# Antibody mutations against an acyl-CoA synthetase

The target is acyl-CoA synthetase (AMP-forming)/AMP-acid ligase II from Parvibacter caecicola, possibly a single domain of it: MTYLEEDAQRHPEKCAVEEESRSCSYGELLQLSRCVGSALAAAGARGRAVMVFMEKGIDALAVMMGALQAGAFYVPVDPHIPAERLTLIAGVLEDPIVVVSEETAGLANEAMGGGFC

The starting Fv, with its heavy chain (HC) and light chain (LC) each numbered sequentially: VH: EVQLQQSGPELVKPGASVKISCKASGYTFTDDDINWMKQSPEKSLEWIGEIYFGDGEITDNQKFKAKATLTVDKSSSTAYMQLKSLTSEDSAVYYCARGRLQYWGQGTSVTVSS VL: DIVLTQSPASLAVSLGQRATISCRASESVTKIFILALQWYQQKPGQPPKVLIYADSLLKSGVPARFSGSGSGTDFSLNIHPVEEDDIAMYFCQQNLSVPRTFGGGTKLEIK

A model of the two together, with the target as the first chain:
């Protein structure tokens, strides 16, 4: 977080991330990451892996930054991997916290609802 | 293989205190939360609190704040829970669990004779 | 506090059939899409054993006939086919917020 925090302090209005339909300033990204970090801390993330099961973008970056702020480490996971692969990765990570997006929550729910494995 | 070994059963009189131990074996026990739970025969499980083994930081359930005191001893890889001013309502099986309640000790039965 | 209400309190199911246990939360157990619902099996004289974490992820070593589904406030544990070894108490539990809370439990029996 040190590099991004330094950039946010120096250039708060500078665009940090741009997606097809939205953009996010460094200041906005830092604030979002702090909100995520607080939620992760409340969920017991300290010392844990946080699996980031979502497409790359603003939300994924905020989750990764929030994980570091909560004293966790993050493991980005390609949302297009097979469900069997996701289960194996989660099994290797001792007691991971799983974070999804609205998009991947639907995909994960379909896979999980049919027996996640 | 991670194991949590709890101290043996306690039979005590009302008003007494007991101290239950929870010892990790087989692995490093320094950067993990230790959680404590109460299970009464007629009630569901209740979370008492957690203590971070690394620095002793406690997050507790306000319901149990006056009843239970959580501590750790890093040199022996042991977590402790002291229950004070015991009454018959405290008779239960008490569990420790590591992490986010993933790995549980065998339980410690506390019976308060009234 | 997030209150978890399990139903039914006890359930009798024939061998080979499906058992479904429900867990309803007093408020969402999903925040910023953090998946925080767990299911446990507890046999007499033993500590609880995790079956499902992150709402529907199967814990390593748990048979595939166990599955978890649901999101937000409504969750289910399914056991299909039910086997004799499945006679136990089952609990849901949330790790989203403090205090951590458990459902009241469901006793599964074989008809």

Binding was never measured, and all structures and effects described here are computer predictions.

## 1. HC R100M + LC R100E

HC R100, in CDR-H3, forms a salt bridge with target D95, hydrogen-bonds to the target A43 backbone and lies against target G44 and I97. LC R100, in CDR-L3, hydrogen-bonds to the target A42 backbone. What happens when both are replaced?

The predicted effect is negative, so the starting design remains the template. The mutant cannot be placed reliably on the target. Neither new side chain can donate arginine's hydrogen bonds, which may explain the loss.

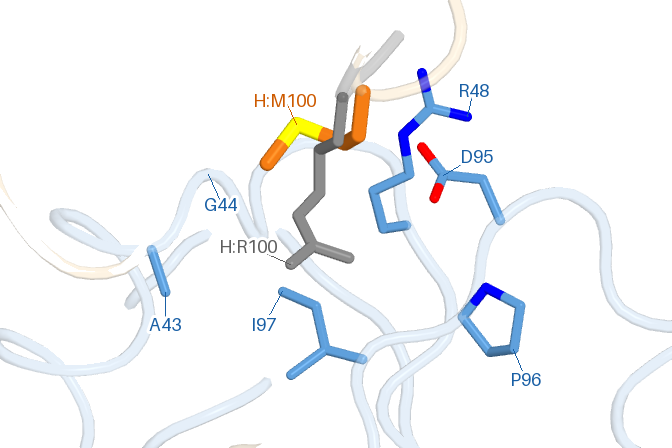
HC R100M, overlaid on the template's pose near target A43, D95 and I97, with the old side chain gray, the new one orange and target residues blue. The close-ups each come from a single predicted structure, whose polar contacts are dashed; the discussion ignores those that don't recur across predictions.

## 2. HC D32F + LC L58T

HC D32, in CDR-H1, pairs with target R48, while LC L58, in CDR-L2, has no steady target contact. How does this mutant compare?

It is predicted to bind more weakly, and its position is uncertain. Trading a salt bridge for an uncharged ring is the likelier cause, although neither mutation is tested alone.

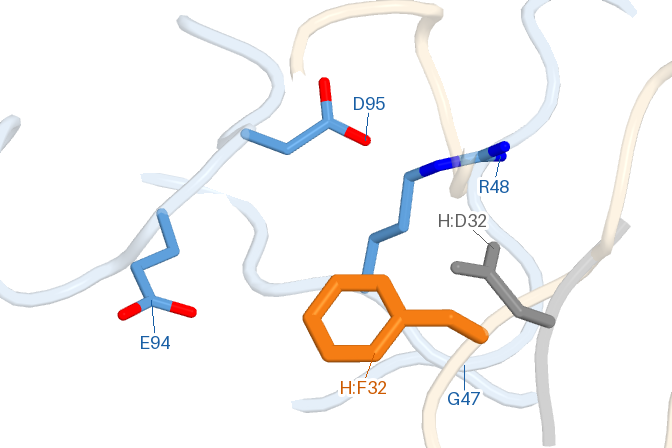
HC D32F with target G47, R48, E94 and D95.

## 3. HC Y52L + HC G99E + LC S56D + LC R100D

HC Y52 rests against target R46, and HC G99 grazes target R48 and D95. LC S56 brushes target M112 and F116, and LC R100 bonds to the target A42 backbone. What does this combination do?

It is predicted to be deleterious, and no dependable binding mode emerges. The new acids may be poorly matched to their surroundings: target D95, a hydrophobic patch and a backbone carbonyl. Their individual shares cannot be separated.

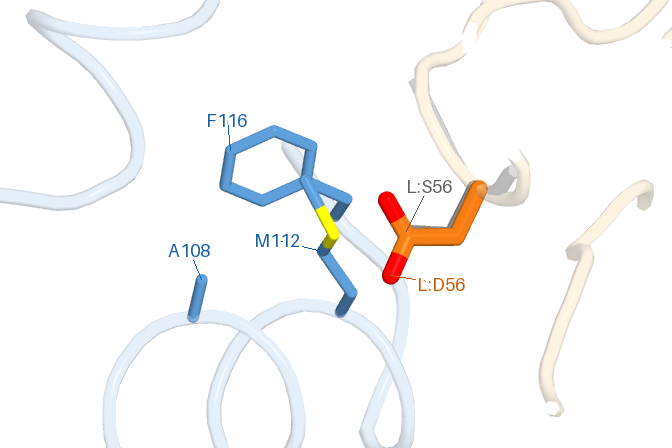
LC S56D, overlaid on the template's pose, with target A108, M112 and F116.

## 4. LC L35V + LC S97L

LC L35, in CDR-L1, pairs backbone to backbone with target V98 and nestles against target V98 and V100, both in a strand. LC S97 only skims target A42. What follows from changing them?

The mutations are predicted to be harmful, leaving the complex poorly defined. Valine may be too short to cover the strand as leucine does, though LC S97L could also contribute.

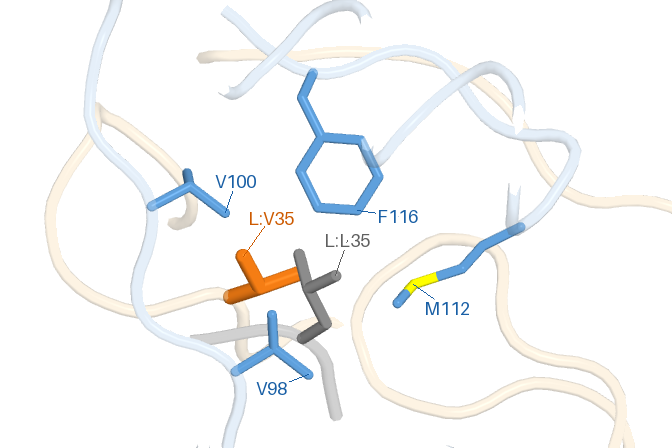
LC L35V with target V98, V100, M112 and F116.

## 5. LC L96F + LC R100L

In CDR-L3, LC L96 lightly touches target A42 and A43 at a helix end, where LC R100 makes its hydrogen bond. How do these hydrophobic replacements fare?

Their predicted effect is negative, with no clear placement on the target. Leucine cannot supply the hydrogen bond, and phenylalanine may fit awkwardly beside the helix.

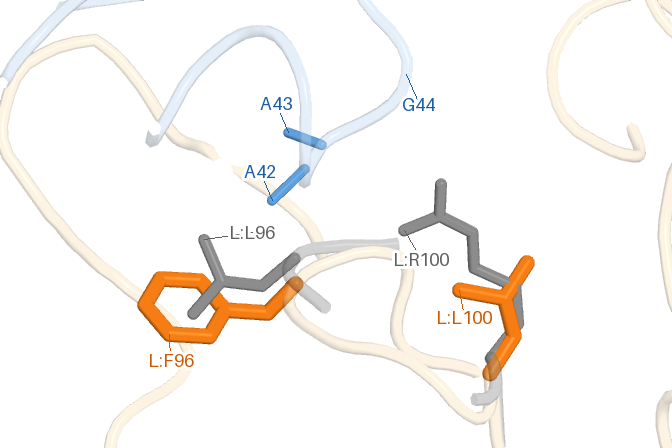
LC L96F + LC R100L, overlaid on the template's pose, with target A42, A43 and G44.

## 6. LC F33M + LC R100H

LC F33, in CDR-L1, pairs with the target V100 backbone and lies along target V100, S101 and E102. LC R100 reaches target A42. What do methionine and histidine do here?

Weaker binding is predicted, and the arrangement is unresolved. Methionine lacks the flat ring and histidine lacks arginine's reach, so either could be responsible.

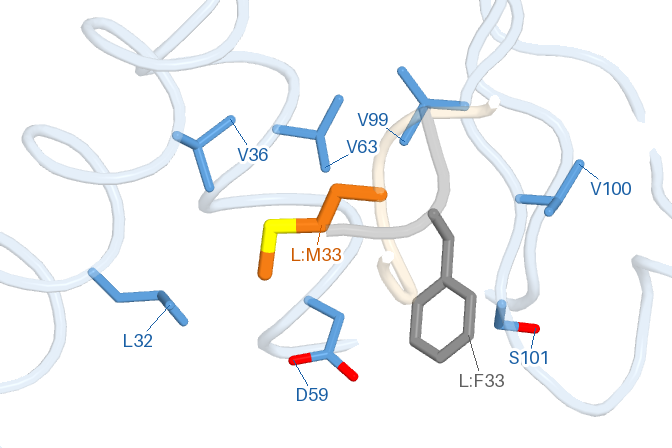
LC F33M with target V36, V99, V100 and S101.

## 7. LC L35K

LC L35 covers target V98 and V100 beside its backbone hydrogen bond. What is the effect of lysine alone?

It is predicted to be deleterious, and the mutant has no trustworthy pose. Together with the valine mutant, this suggests that the site needs a side chain both hydrophobic and of leucine's size.

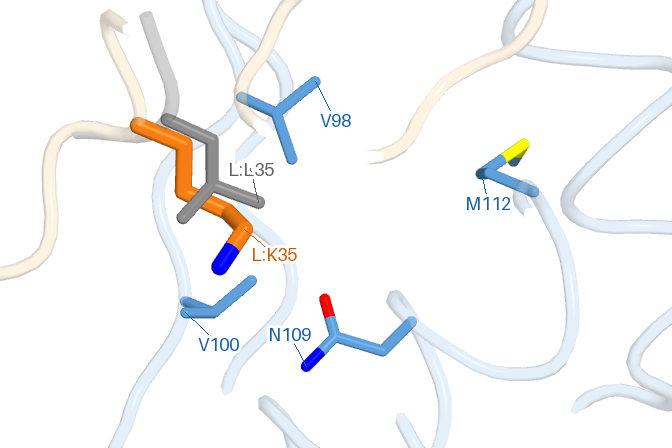
LC L35K with target V98, V100, N109 and M112.

## 8. HC R100L + HC Y103T + LC I32V + LC L35P

HC R100 pairs with target D95, and HC Y103 grazes target E94. LC I32 touches target V36, and LC L35 bonds to the target V98 backbone. How does the template respond?

The mutant is predicted to bind more weakly, with no settled orientation. Leucine cannot form the salt bridge, and proline has no backbone NH to offer a strand. Both are plausible causes, but neither is isolated.

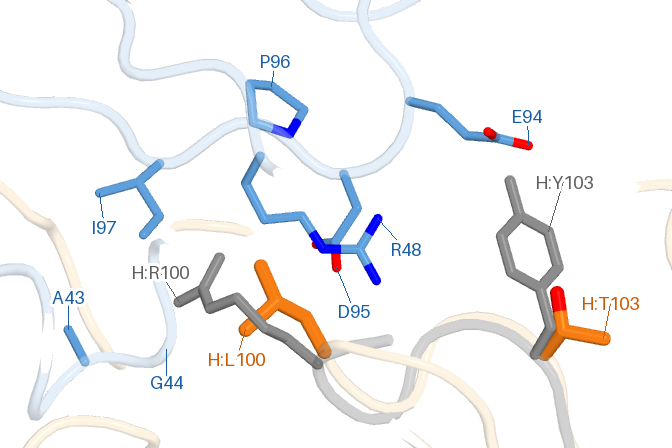
HC R100L + HC Y103T, overlaid on the template's pose, with target R48, E94, D95 and I97.

## 9. HC R98N

HC R98, at the base of CDR-H3, forms a salt bridge with target E94. What happens with asparagine?

This mutation is predicted to be harmful, and the new contacts cannot be read reliably. Asparagine is short and neutral, so the loss of charge pairing probably explains the result.

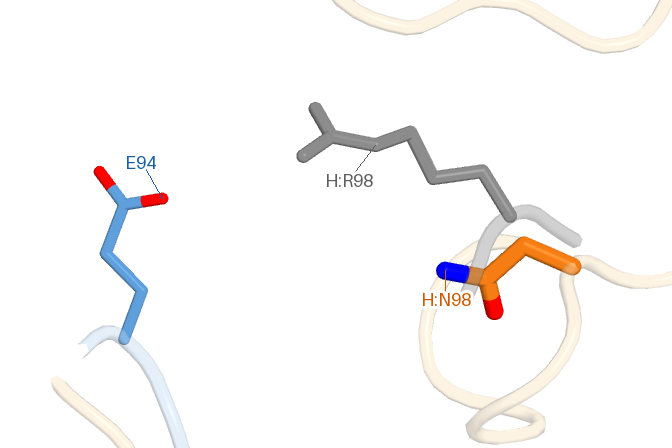
HC R98N with target E94.

## 10. HC D33T + LC I32G

HC D33, in CDR-H1, has no steady target contact. LC I32, in CDR-L1, leans on target V36. What comes of changing both?

The predicted effect is positive, and this mutant becomes the template. HC T33 still has no steady partner, and LC G32 merely brushes target V100, so the contacts do not explain the gain. Glycine may let CDR-L1 settle more easily, but the threonine could matter too.

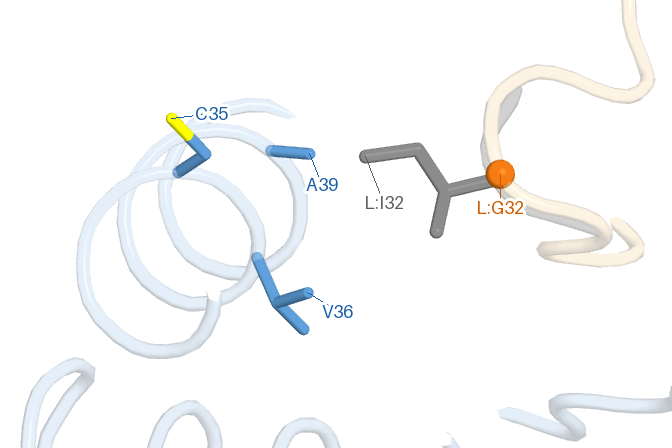
LC I32G with target C35, V36 and A39.

## 11. LC L96H

LC L96 makes only glancing contact with target A42 and A43. How much does histidine change things?

The mutant is predicted to bind far more weakly and has no reliable placement. So light a contact hardly accounts for this. As with phenylalanine earlier, a ring may disturb CDR-L3 or its fit against the helix.

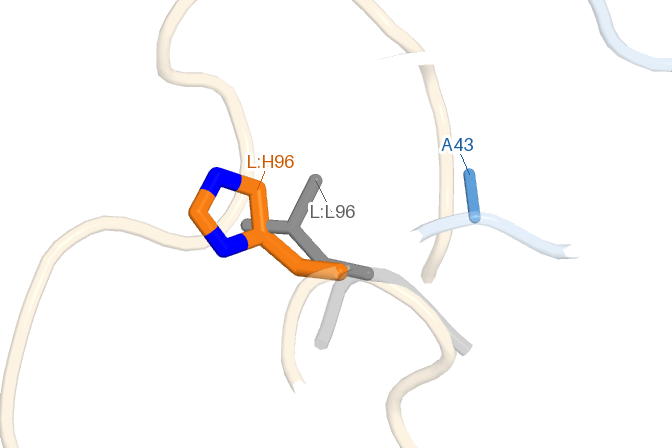
LC L96H with target A43.

## 12. LC F33Y

In the current template, LC F33 lies against target V100 and pairs with its backbone. What does an added hydroxyl do?

It is predicted to be beneficial and is carried forward. LC Y33 keeps both interactions and also touches target E102. Elsewhere, HC R98 no longer sits close to the like-charged target R48. Tyrosine may help by preserving the ring that methionine lacked while offering a polar tip.

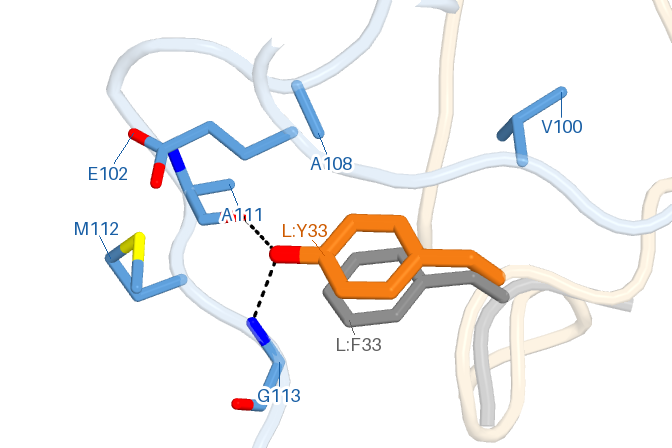
LC F33Y with target V100, E102 and M112.

## 13. HC D31S + LC Y53H + LC D55N + LC L96I

HC D31 grazes target G47, and framework residue LC Y53 now rests on target A90. LC D55, in CDR-L2, has no steady partner, and LC L96 skims target A42 and A43. What is their combined effect?

Tighter binding is predicted, and all four mutations enter the template. HC S31 sits against target G47, LC H53 meets target P96, and LC N55 hydrogen-bonds to target E110. LC I96 keeps its light touch.

CDR-L1 also gains contacts with target G113, G114 and F116, including a backbone hydrogen bond from LC G32. However, hydrogen bonds from HC R100 to target A43 and from HC Q102 to target D95 are lost. Neutralizing LC D55 may allow a closer approach to acidic target E110, though no single mutation can be credited.

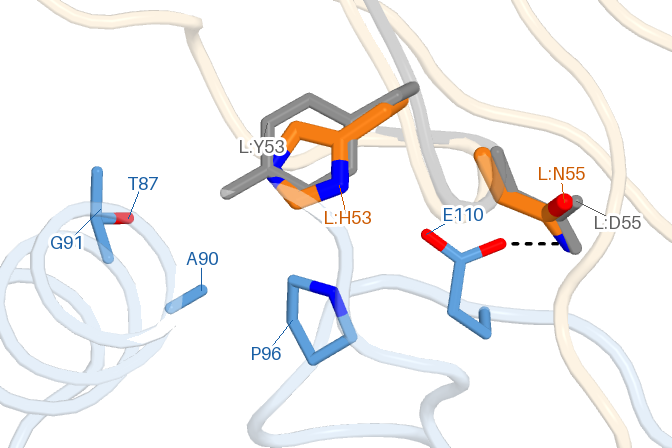
LC Y53H + LC D55N with target A90, P96 and E110.

## 14. LC N55R

LC N55 lies against target E110 and hydrogen-bonds to it. How does a positive charge compare?

The predicted effect is negative, so asparagine stays. LC R55 bonds to the target A105 backbone instead of pairing with target E110. Also lost are contacts of LC T30 with target G113, LC L35 with target E110, and LC S56 with the target A108 backbone. Arginine is probably too long here, whereas aspartate had a suitable length but a repelling charge.

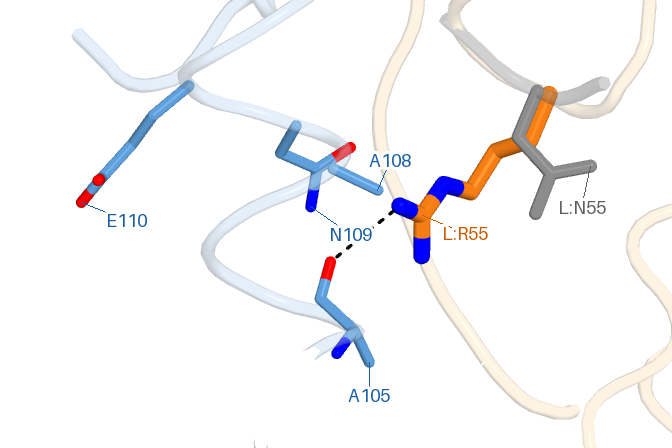
LC N55R with target A105, A108, N109 and E110.

## What the predictions favor

The best design is mutant 13, which carries HC D31S + HC D33T + LC I32G + LC F33Y + LC Y53H + LC D55N + LC L96I. It is predicted to bind far more tightly than the starting design, with a confidently modelled interface.

Its sequence is: VH: EVQLQQSGPELVKPGASVKISCKASGYTFTSDTINWMKQSPEKSLEWIGEIYFGDGEITDNQKFKAKATLTVDKSSSTAYMQLKSLTSEDSAVYYCARGRLQYWGQGTSVTVSS VL: DIVLTQSPASLAVSLGQRATISCRASESVTKGYILALQWYQQKPGQPPKVLIHANSLLKSGVPARFSGSGSGTDFSLNIHPVEEDDIAMYFCQQNISVPRTFGGGTKLEIK

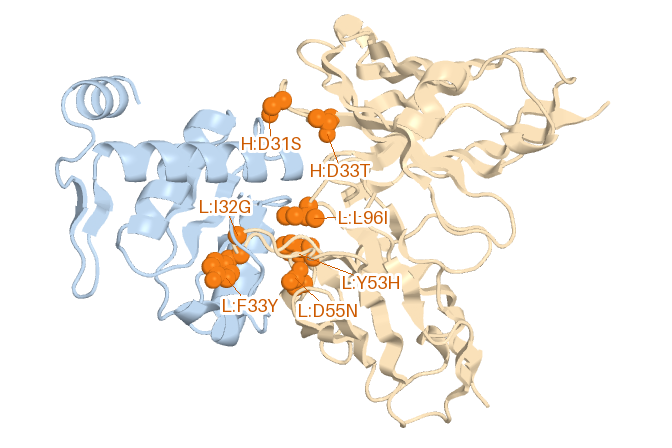
The whole final complex, with the target pale blue, the binder pale orange and side chains that differ from the start as orange spheres.

On the HC, the predictions favor complementary charges. Arginines at HC 98 and 100 pair with target E94 and D95, with the direct evidence strongest for HC R98. HC D55 and E57 pair with target R46, supported by HC Y52. Target R48 is met by HC E50 and, in the final model, HC T33.

On the LC, they favor backbone pairing of LC 33 and 35 with target V100 and V98, using tyrosine at LC 33 and leucine at LC 35. Glycine at LC 32 bonds to target G114, and hydrophobic LC I34 covers target A39, L40 and F116. A short, neutral, polar side chain suits LC 55, and an aliphatic one suits LC 96. Arginine appears preferable at LC 100, though it is only ever replaced alongside other mutations.

The changes to avoid are removing the CDR-H3 positive charges, putting lysine or other replacements for leucine at LC 35, placing a ring at LC 96, and lengthening LC 55 to arginine.